The starting design is a 69-residue helical minibinder that lays its second helix across a thioredoxin-dependent peroxiredoxin from Actinomycetota, with its first helix reaching in alongside. All structures and binding outcomes here come from computation, not experiment.

Target: MPAEVGDRAPDFTLPADSWEREVSLEEVLREGPVVLFFYPGDWSSVCTDQLDEVQDNLQEFSRRGARVLAISVDSPWSHRAWAEARGITFPLLSDFLRGVARDYGVLNERGFAERAYFVIDRDGRIRARRVERTPRDRPPLERVLGDLDGLL

Starting binder: SKDEEMIREVVRLGKEPAEKALPAGKDAVDKELRFAYRQAYKGYGLEKRPDVAKKLKEALEEAYKEVTQ

Structure prediction before any mutation:
Amino acid sequence: MPAEVGDRAPDFTLPADSWEREVSLEEVLREGPVVLFFYPGDWSSVCTDQLDEVQDNLQEFSRRGARVLAISVDSPWSHRAWAEARGITFPLLSDFLRGVARDYGVLNERGFAERAYFVIDRDGRIRARRVERTPRDRPPLERVLGDLDGLL
Amino acid sequence: SKDEEMIREVVRLGKEPAEKALPAGKDAVDKELRFAYRQAYKGYGLEKRPDVAKKLKEALEEAYKEVTQ
């Protein structure tokens, strides 16, 4: 069952840049709203362009009180190497069993996440949900920030 | 058979990153497969099912041999 606007966002606790460090959605939400990105995988040119753009504009999210999390199926070591290579400072989370992508309704038939984002308010409610039509489309930053602005 | 299907799937999911890790050495392959084990152990509640956990560990040890040979 896909998670829809108005629904409570499925909770998760996933490894970040090592198997010993985990990030909990519930805990992050206590500090503010979350913009949650799903992406097909590390090292692709489209995913690199997307996450570089998010990183370059990370202060736009923090000015709005939001935290950024990104999820793919890749291992924590792939995430760490990629984040180091690209200068990414927001958490890249490992959905190894694909359970979180399934709960959010963005797991494709090939076993990885569609390119999608969710805006989740502090109460844990999904306020925006966008799934891109193709894995080569990436969300315009203006749209993401506009959806985040809608929380006010 | 449900357990065997789960084990095959976890091995499949773990082998892809393990194979990609091979140029970094056998220790990197081992790390990826141990990560797969820990994720499945937690995600499928295998602490309550030690016979299944043992079969999974054995299957991932075989995957290690396959990847590193």

Binder F35 sits among target P15, W19, P76 and F96. Target F96 also meets binder L13 from helix 1, and A36 and Q39 from helix 2. Earlier in helix 2, K31 and E32 rest against target W77, and E32 hydrogen-bonds to target S75. Binder R34 and R38 lie against target W19, K42 forms a salt bridge with target E22, and Y44 leans on target L97.

Every edit is in the binder. Each mutant is compared with the working design, meaning the best so far, and its edits carry forward only if it improves on that design.

## Mutant 1: K31E

What happens when K31E reverses a charge on helix 2?

Prediction: Predicted affinity is lower. Lysine lies against target W77, whereas glutamate only grazes target W19 and W77. Lysine's longer hydrocarbon stem and positive charge probably make it the better neighbour for an electron-rich tryptophan ring.

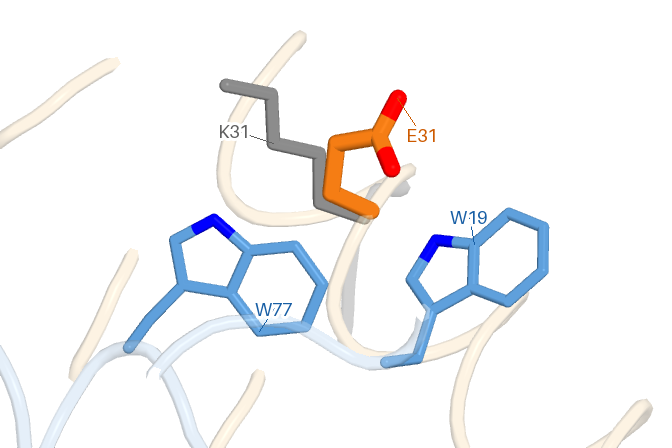
K31E is shown near target W19 and W77, with the old side chain gray, the new one orange and target residues blue. In every panel, a dashed line is a polar contact in that particular model; the discussion ignores those that don't recur across predictions.

## Mutant 2: F35D

How does F35D, which trades an aromatic ring for a short acid, fare?

Prediction: The calculation strongly disfavors it. Phenylalanine nestles among target P15, W19, P76 and F96, but with aspartate the binder has no reliable placement. A charge among these largely nonpolar rings would likely give up water and gain little in return.

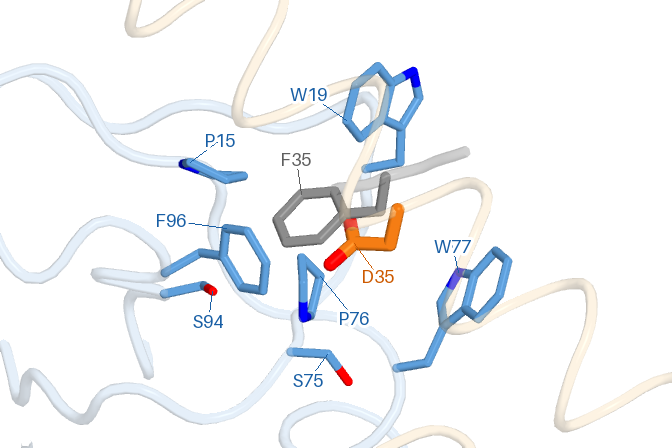
F35D is shown amid target P15, W19, P76 and F96.

## Mutant 3: E32I

What does a branched, nonpolar side chain do in E32I?

Prediction: This mutant is a poorer predicted binder. The hydrogen bond to target S75 and the packing against W77 give way to a faint touch on target W19. Binder R34 and R38 also leave W19. New contacts, from binder L13 to target R98 and binder A24 to target W77, apparently do not make up the loss.

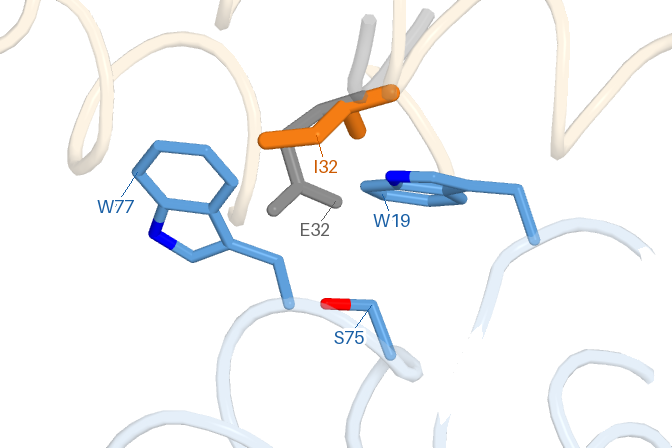
E32I appears beside target W19, S75 and W77.

## Mutant 4: F35L

What if the phenylalanine becomes another hydrophobic residue, as in F35L?

Prediction: Predicted affinity is much lower. Where phenylalanine fits against target P15, W19, P76 and F96, leucine leaves the binding arrangement uncertain. Hydrophobicity alone seems insufficient, which suggests that the ring's size and flat shape matter.

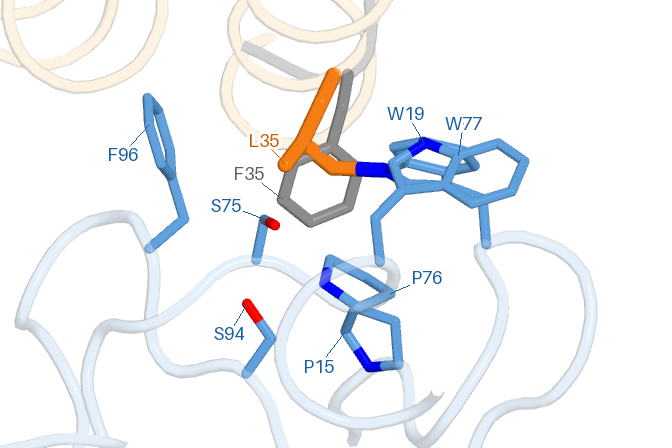
Target P15, W19, P76 and F96 are drawn around F35L.

## Mutant 5: S1D and K31E

What comes of pairing S1D, at the start of the chain, with K31E?

Prediction: The pair is disfavored by the calculation. Position 1 has no lasting target contact as either residue. Position 31 again loses its packing against target W77 and merely brushes W19, although binder A28 now meets W77. The result resembles K31E alone, making that edit the likely cause.

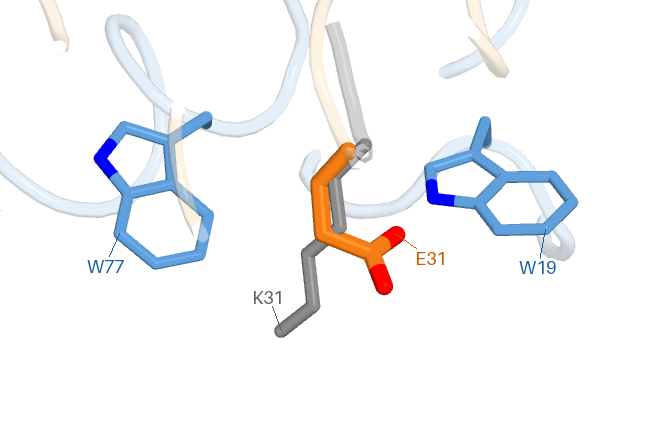
K31E is shown with target W19 and W77.

## Mutant 6: L13V and F35S

How do two smaller side chains, L13V on helix 1 and F35S on helix 2, affect the design?

Prediction: They make a far poorer predicted binder. Both original residues touch target F96, and the mutant finds no dependable position on the target. Losing the F35 ring could explain this, so valine's own effect remains unknown.

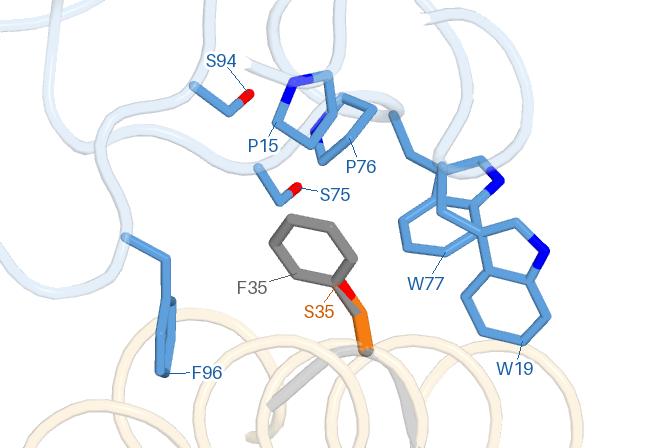
F35S, laid onto the earlier design's pose, is shown among target P15, W19, P76 and F96.

## Mutant 7: L13F and F35M

What happens if L13F adds a ring while F35M removes one?

Prediction: Predicted affinity is far lower. The original packing around target F96 gives way to an unresolved complex. Flexible methionine may be another inadequate substitute for F35, and this pair cannot show whether phenylalanine suits position 13.

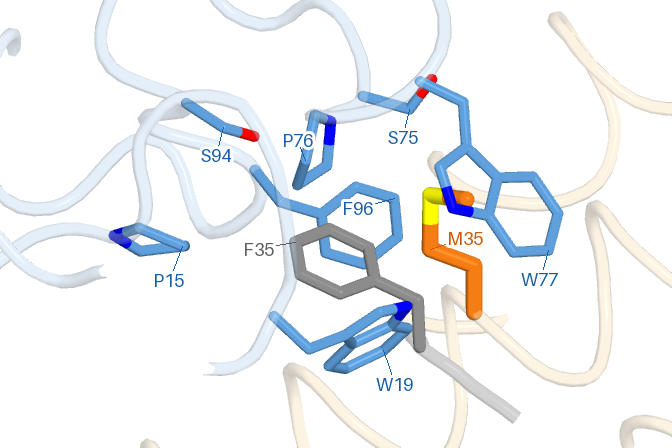
F35M appears with target P15, W19, P76 and F96.

## Mutant 8: L13P and G43S

What follows from L13P on helix 1 together with G43S on helix 2?

Prediction: This combination is heavily disfavored by the calculation. Beforehand, L13 contacts target F96 and G43 skims target L97; afterwards, the binder cannot be placed with confidence. Proline may disrupt the helix, and serine may crowd a spot suited to glycine, but their effects are not separated.

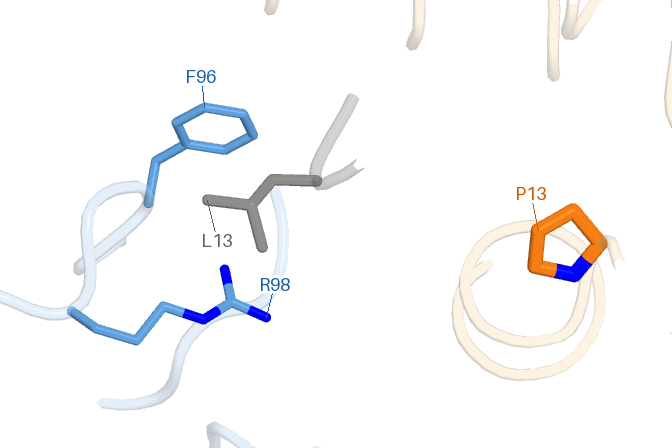
L13P, overlaid on the earlier design's pose, is shown near target F96 and R98.

## Mutant 9: L13G

What does removing a side chain with L13G do?

Prediction: The result is a much poorer predicted binder. Glycine has nothing to replace leucine's contact with target F96, and no convincing complex emerges. Lost packing and a more flexible helix are both plausible reasons.

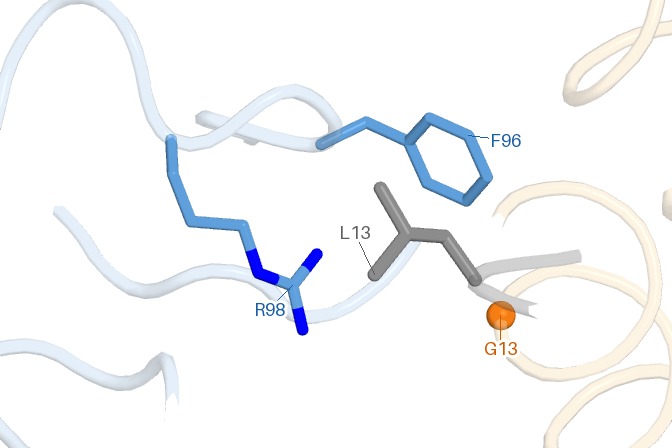
L13G is shown beside target F96 and R98.

## Mutant 10: Y44V

How does the design respond to Y44V, late in helix 2?

Prediction: Predicted affinity is sharply lower. Tyrosine rests on target L97, while the valine mutant has no well-defined placement. Valine may be too short to reach that leucine, and its branching close to the backbone is less suited to a helix.

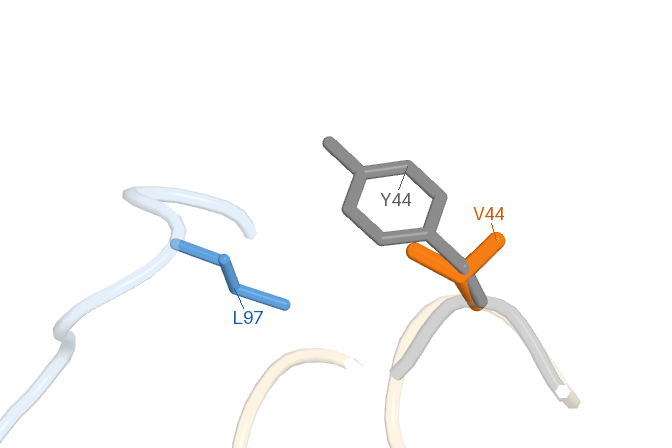
Y44V is drawn with target L97.

## Mutant 11: Q39H

What happens when Q39H exchanges an amide for a small ring?

Prediction: The calculation strongly disfavors the edit. Glutamine lies against target F96, but with histidine the docking becomes uncertain. A rigid ring may fit poorly where a slender, flexible chain can adjust.

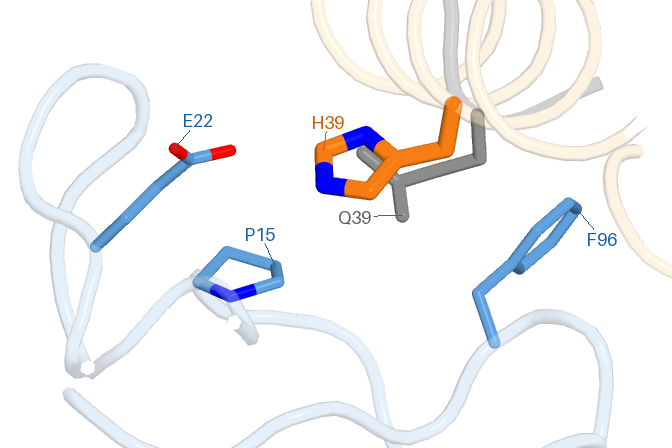
Q39H appears near target P15, E22 and F96.

## Mutant 12: A28L

What does a larger side chain on helix 2, A28L, bring?

Prediction: Predicted affinity is higher. Alanine makes no consistent target contact, whereas leucine reaches target W77. Covering some of that ring with a nonpolar side chain apparently outweighs the lost contact between binder R34 and target W19. A28L joins the working design.

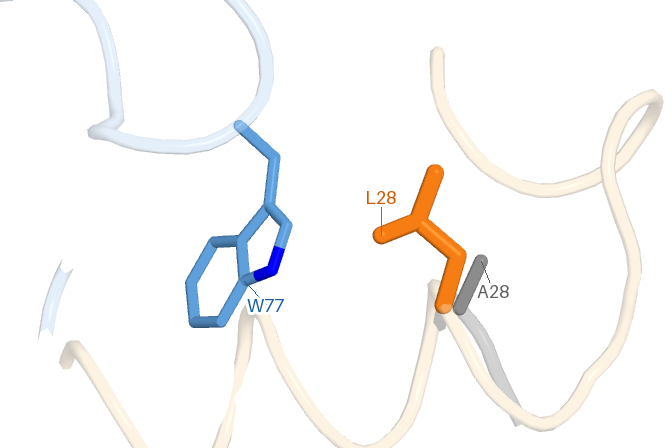
A28L is shown with target W77.

## Mutant 13: L13W

How does the bulky ring of L13W fare on helix 1?

Prediction: This mutant is a better predicted binder. Tryptophan keeps leucine's contact with target F96 and extends to L97 and R98, while binder V10 also comes against F96. The broad ring probably helps by covering more of this target loop. The working design now carries A28L and L13W.

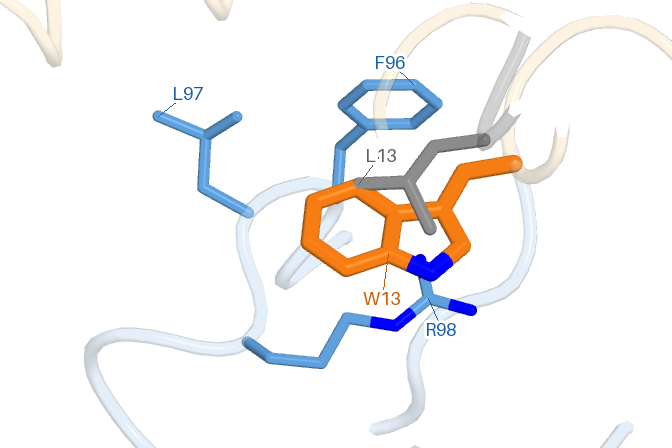
L13W is shown alongside target F96, L97 and R98.

## Mutant 14: Q39F

What does an aromatic ring do on helix 2 in Q39F?

Prediction: Predicted affinity is much lower. Glutamine contacts target F96, but phenylalanine leaves no trustworthy binding arrangement. Together with Q39H, this suggests that position 39 has little tolerance for a ring, whether polar or nonpolar.

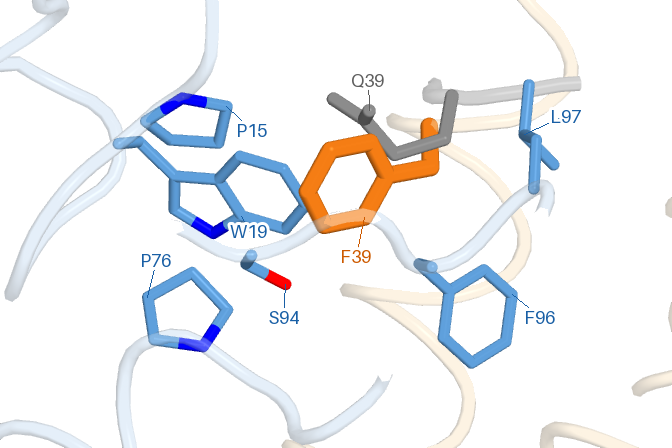
Q39F is drawn among target P15, W19, P76, F96 and L97.

## Mutant 15: P17D and K55E

What happens with two new acids, P17D on helix 1 and K55E on helix 3?

Prediction: The pair is strongly favored by the calculation. P17 has no regular target contact, D17 only brushes target S75 and F96, and position 55 makes no lasting contact before or after. Binder K31 gains packing against target W19, while binder E32 and F35 lose theirs against target W77.

These contacts do not explain so large a gain. Replacing proline may steady helix 1, or the added negative charge may help, but neither edit is tested alone. Both enter the working design.

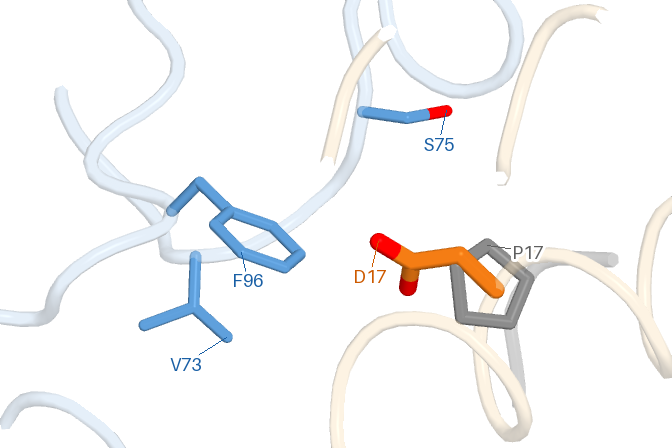
P17D appears near target V73, S75 and F96.

## Mutant 16: E32H and A36L

How do E32H and A36L, a turn apart on helix 2, fare together?

Prediction: They give a far poorer predicted binder. In the working design, E32 touches target W19 and hydrogen-bonds to S75, and A36 sits against target F96. The mutant settles into no reliable position. Histidine may break the hydrogen bond, leucine may crowd F96, or both.

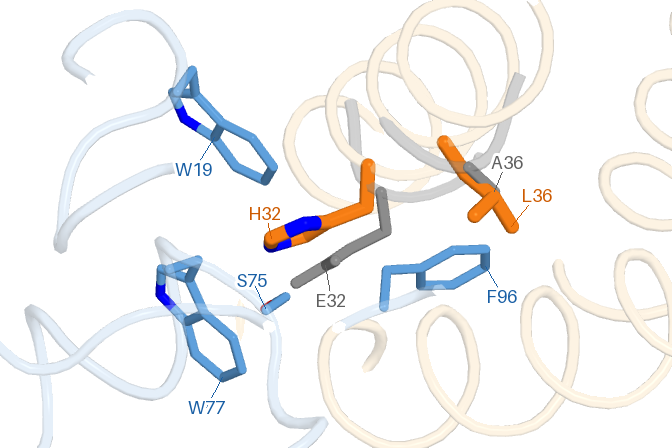
E32H and A36L, laid onto the earlier design's pose, are shown with target W19, S75, W77 and F96.

## Mutant 17: V10L and W13D

What results from editing helix 1 with V10L and W13D?

Prediction: Predicted affinity is far lower. V10 meets target F96 and W13 spans target F96, L97 and R98, but the mutant's placement is unresolved. As with L13G, losing nonpolar bulk at position 13 is a likely cause, though V10L may contribute.

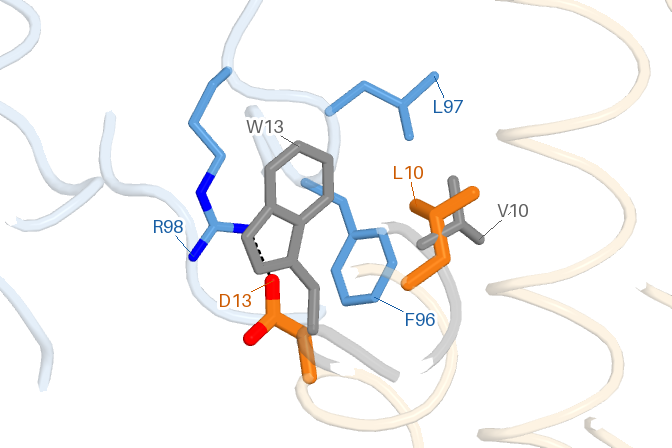
W13D and V10L are drawn beside target F96, L97 and R98.

## Mutant 18: E32A and Y44L

What do the smaller side chains of E32A and Y44L do on helix 2?

Prediction: The calculation disfavors this pair. Alanine gives up the hydrogen bond to target S75 and the packing against W19, only grazing W19 and W77. Binder D17 now hydrogen-bonds to target S75 and W77 and rests against W77, perhaps compensating in part.

Leucine preserves position 44's contact with target L97, so it may reach where valine cannot. However, binder V10 loses target F96 and binder Q39 loses target L97. The decline cannot be assigned to either edit alone.

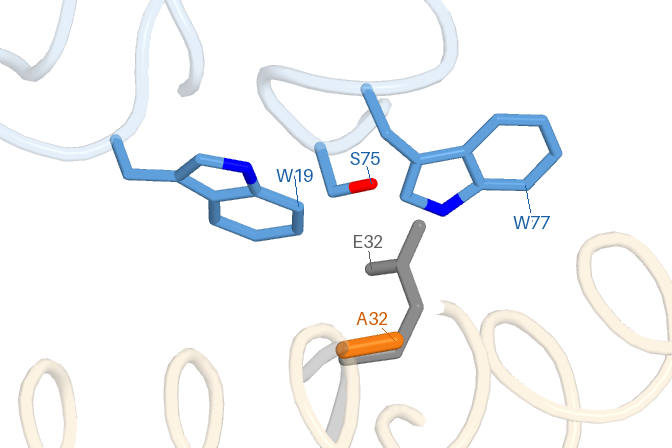
E32A is shown near target W19, S75 and W77.

## Mutant 19: Q39I and K42E

What happens when Q39I accompanies the charge reversal K42E?

Prediction: This is a much poorer predicted binder. Isoleucine retains glutamine's contacts with target F96 and L97 but loses P15, and binder V10 leaves F96. Position 42 loses its salt bridge to target E22 and finds no stable partner. Repulsion between the two glutamates is plausible, although Q39I may share responsibility.

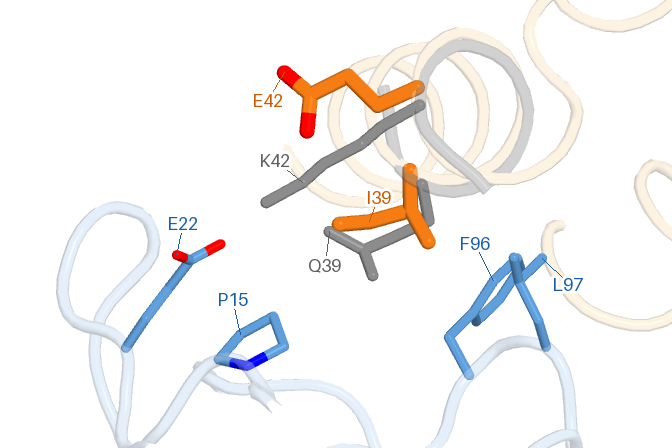
Q39I and K42E appear with target P15, E22, F96 and L97.

## The final design

The best design overall is mutant 15, carrying L13W, P17D, A28L and K55E.

Final binder: SKDEEMIREVVRWGKEDAEKALPAGKDLVDKELRFAYRQAYKGYGLEKRPDVAKELKEALEEAYKEVTQ

Its predicted affinity is far higher than the starting design's, and its interface is modelled with confidence. That interface also includes a salt bridge from the unedited binder K20 to target D74.

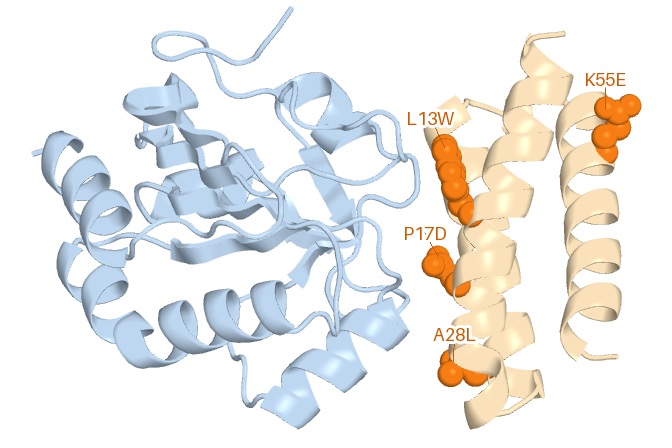
The whole final complex is shown with the target pale blue, the binder pale orange and side chains that differ from the start as orange spheres.

## What this target wants

The predictions favor a binder that covers the target's aromatic side chains with closely fitting shapes. Binder position 35 calls for phenylalanine among target P15, W19, P76 and F96. Tryptophan is favored at position 13, across target F96, L97 and R98, and leucine at position 28, against target W77. Binder V10, a small A36 and a flexible Q39 complete the packing around F96, while position 44 appears to need enough reach for target L97, as tyrosine has.

Around this core, the predictions favor keeping binder K31 near the target's tryptophans, E32 hydrogen-bonded to target S75, and K42 paired with target E22. D17 and E55 are favored together, for reasons the contacts leave open.

The calculations argue against replacing the ring at position 35, stripping bulk from 13, putting a ring at 39, shortening 44 to valine, or reversing the charge at 31. Evidence from paired edits also cautions, less firmly, against proline at 13, extra bulk at 36 and an acid at 42.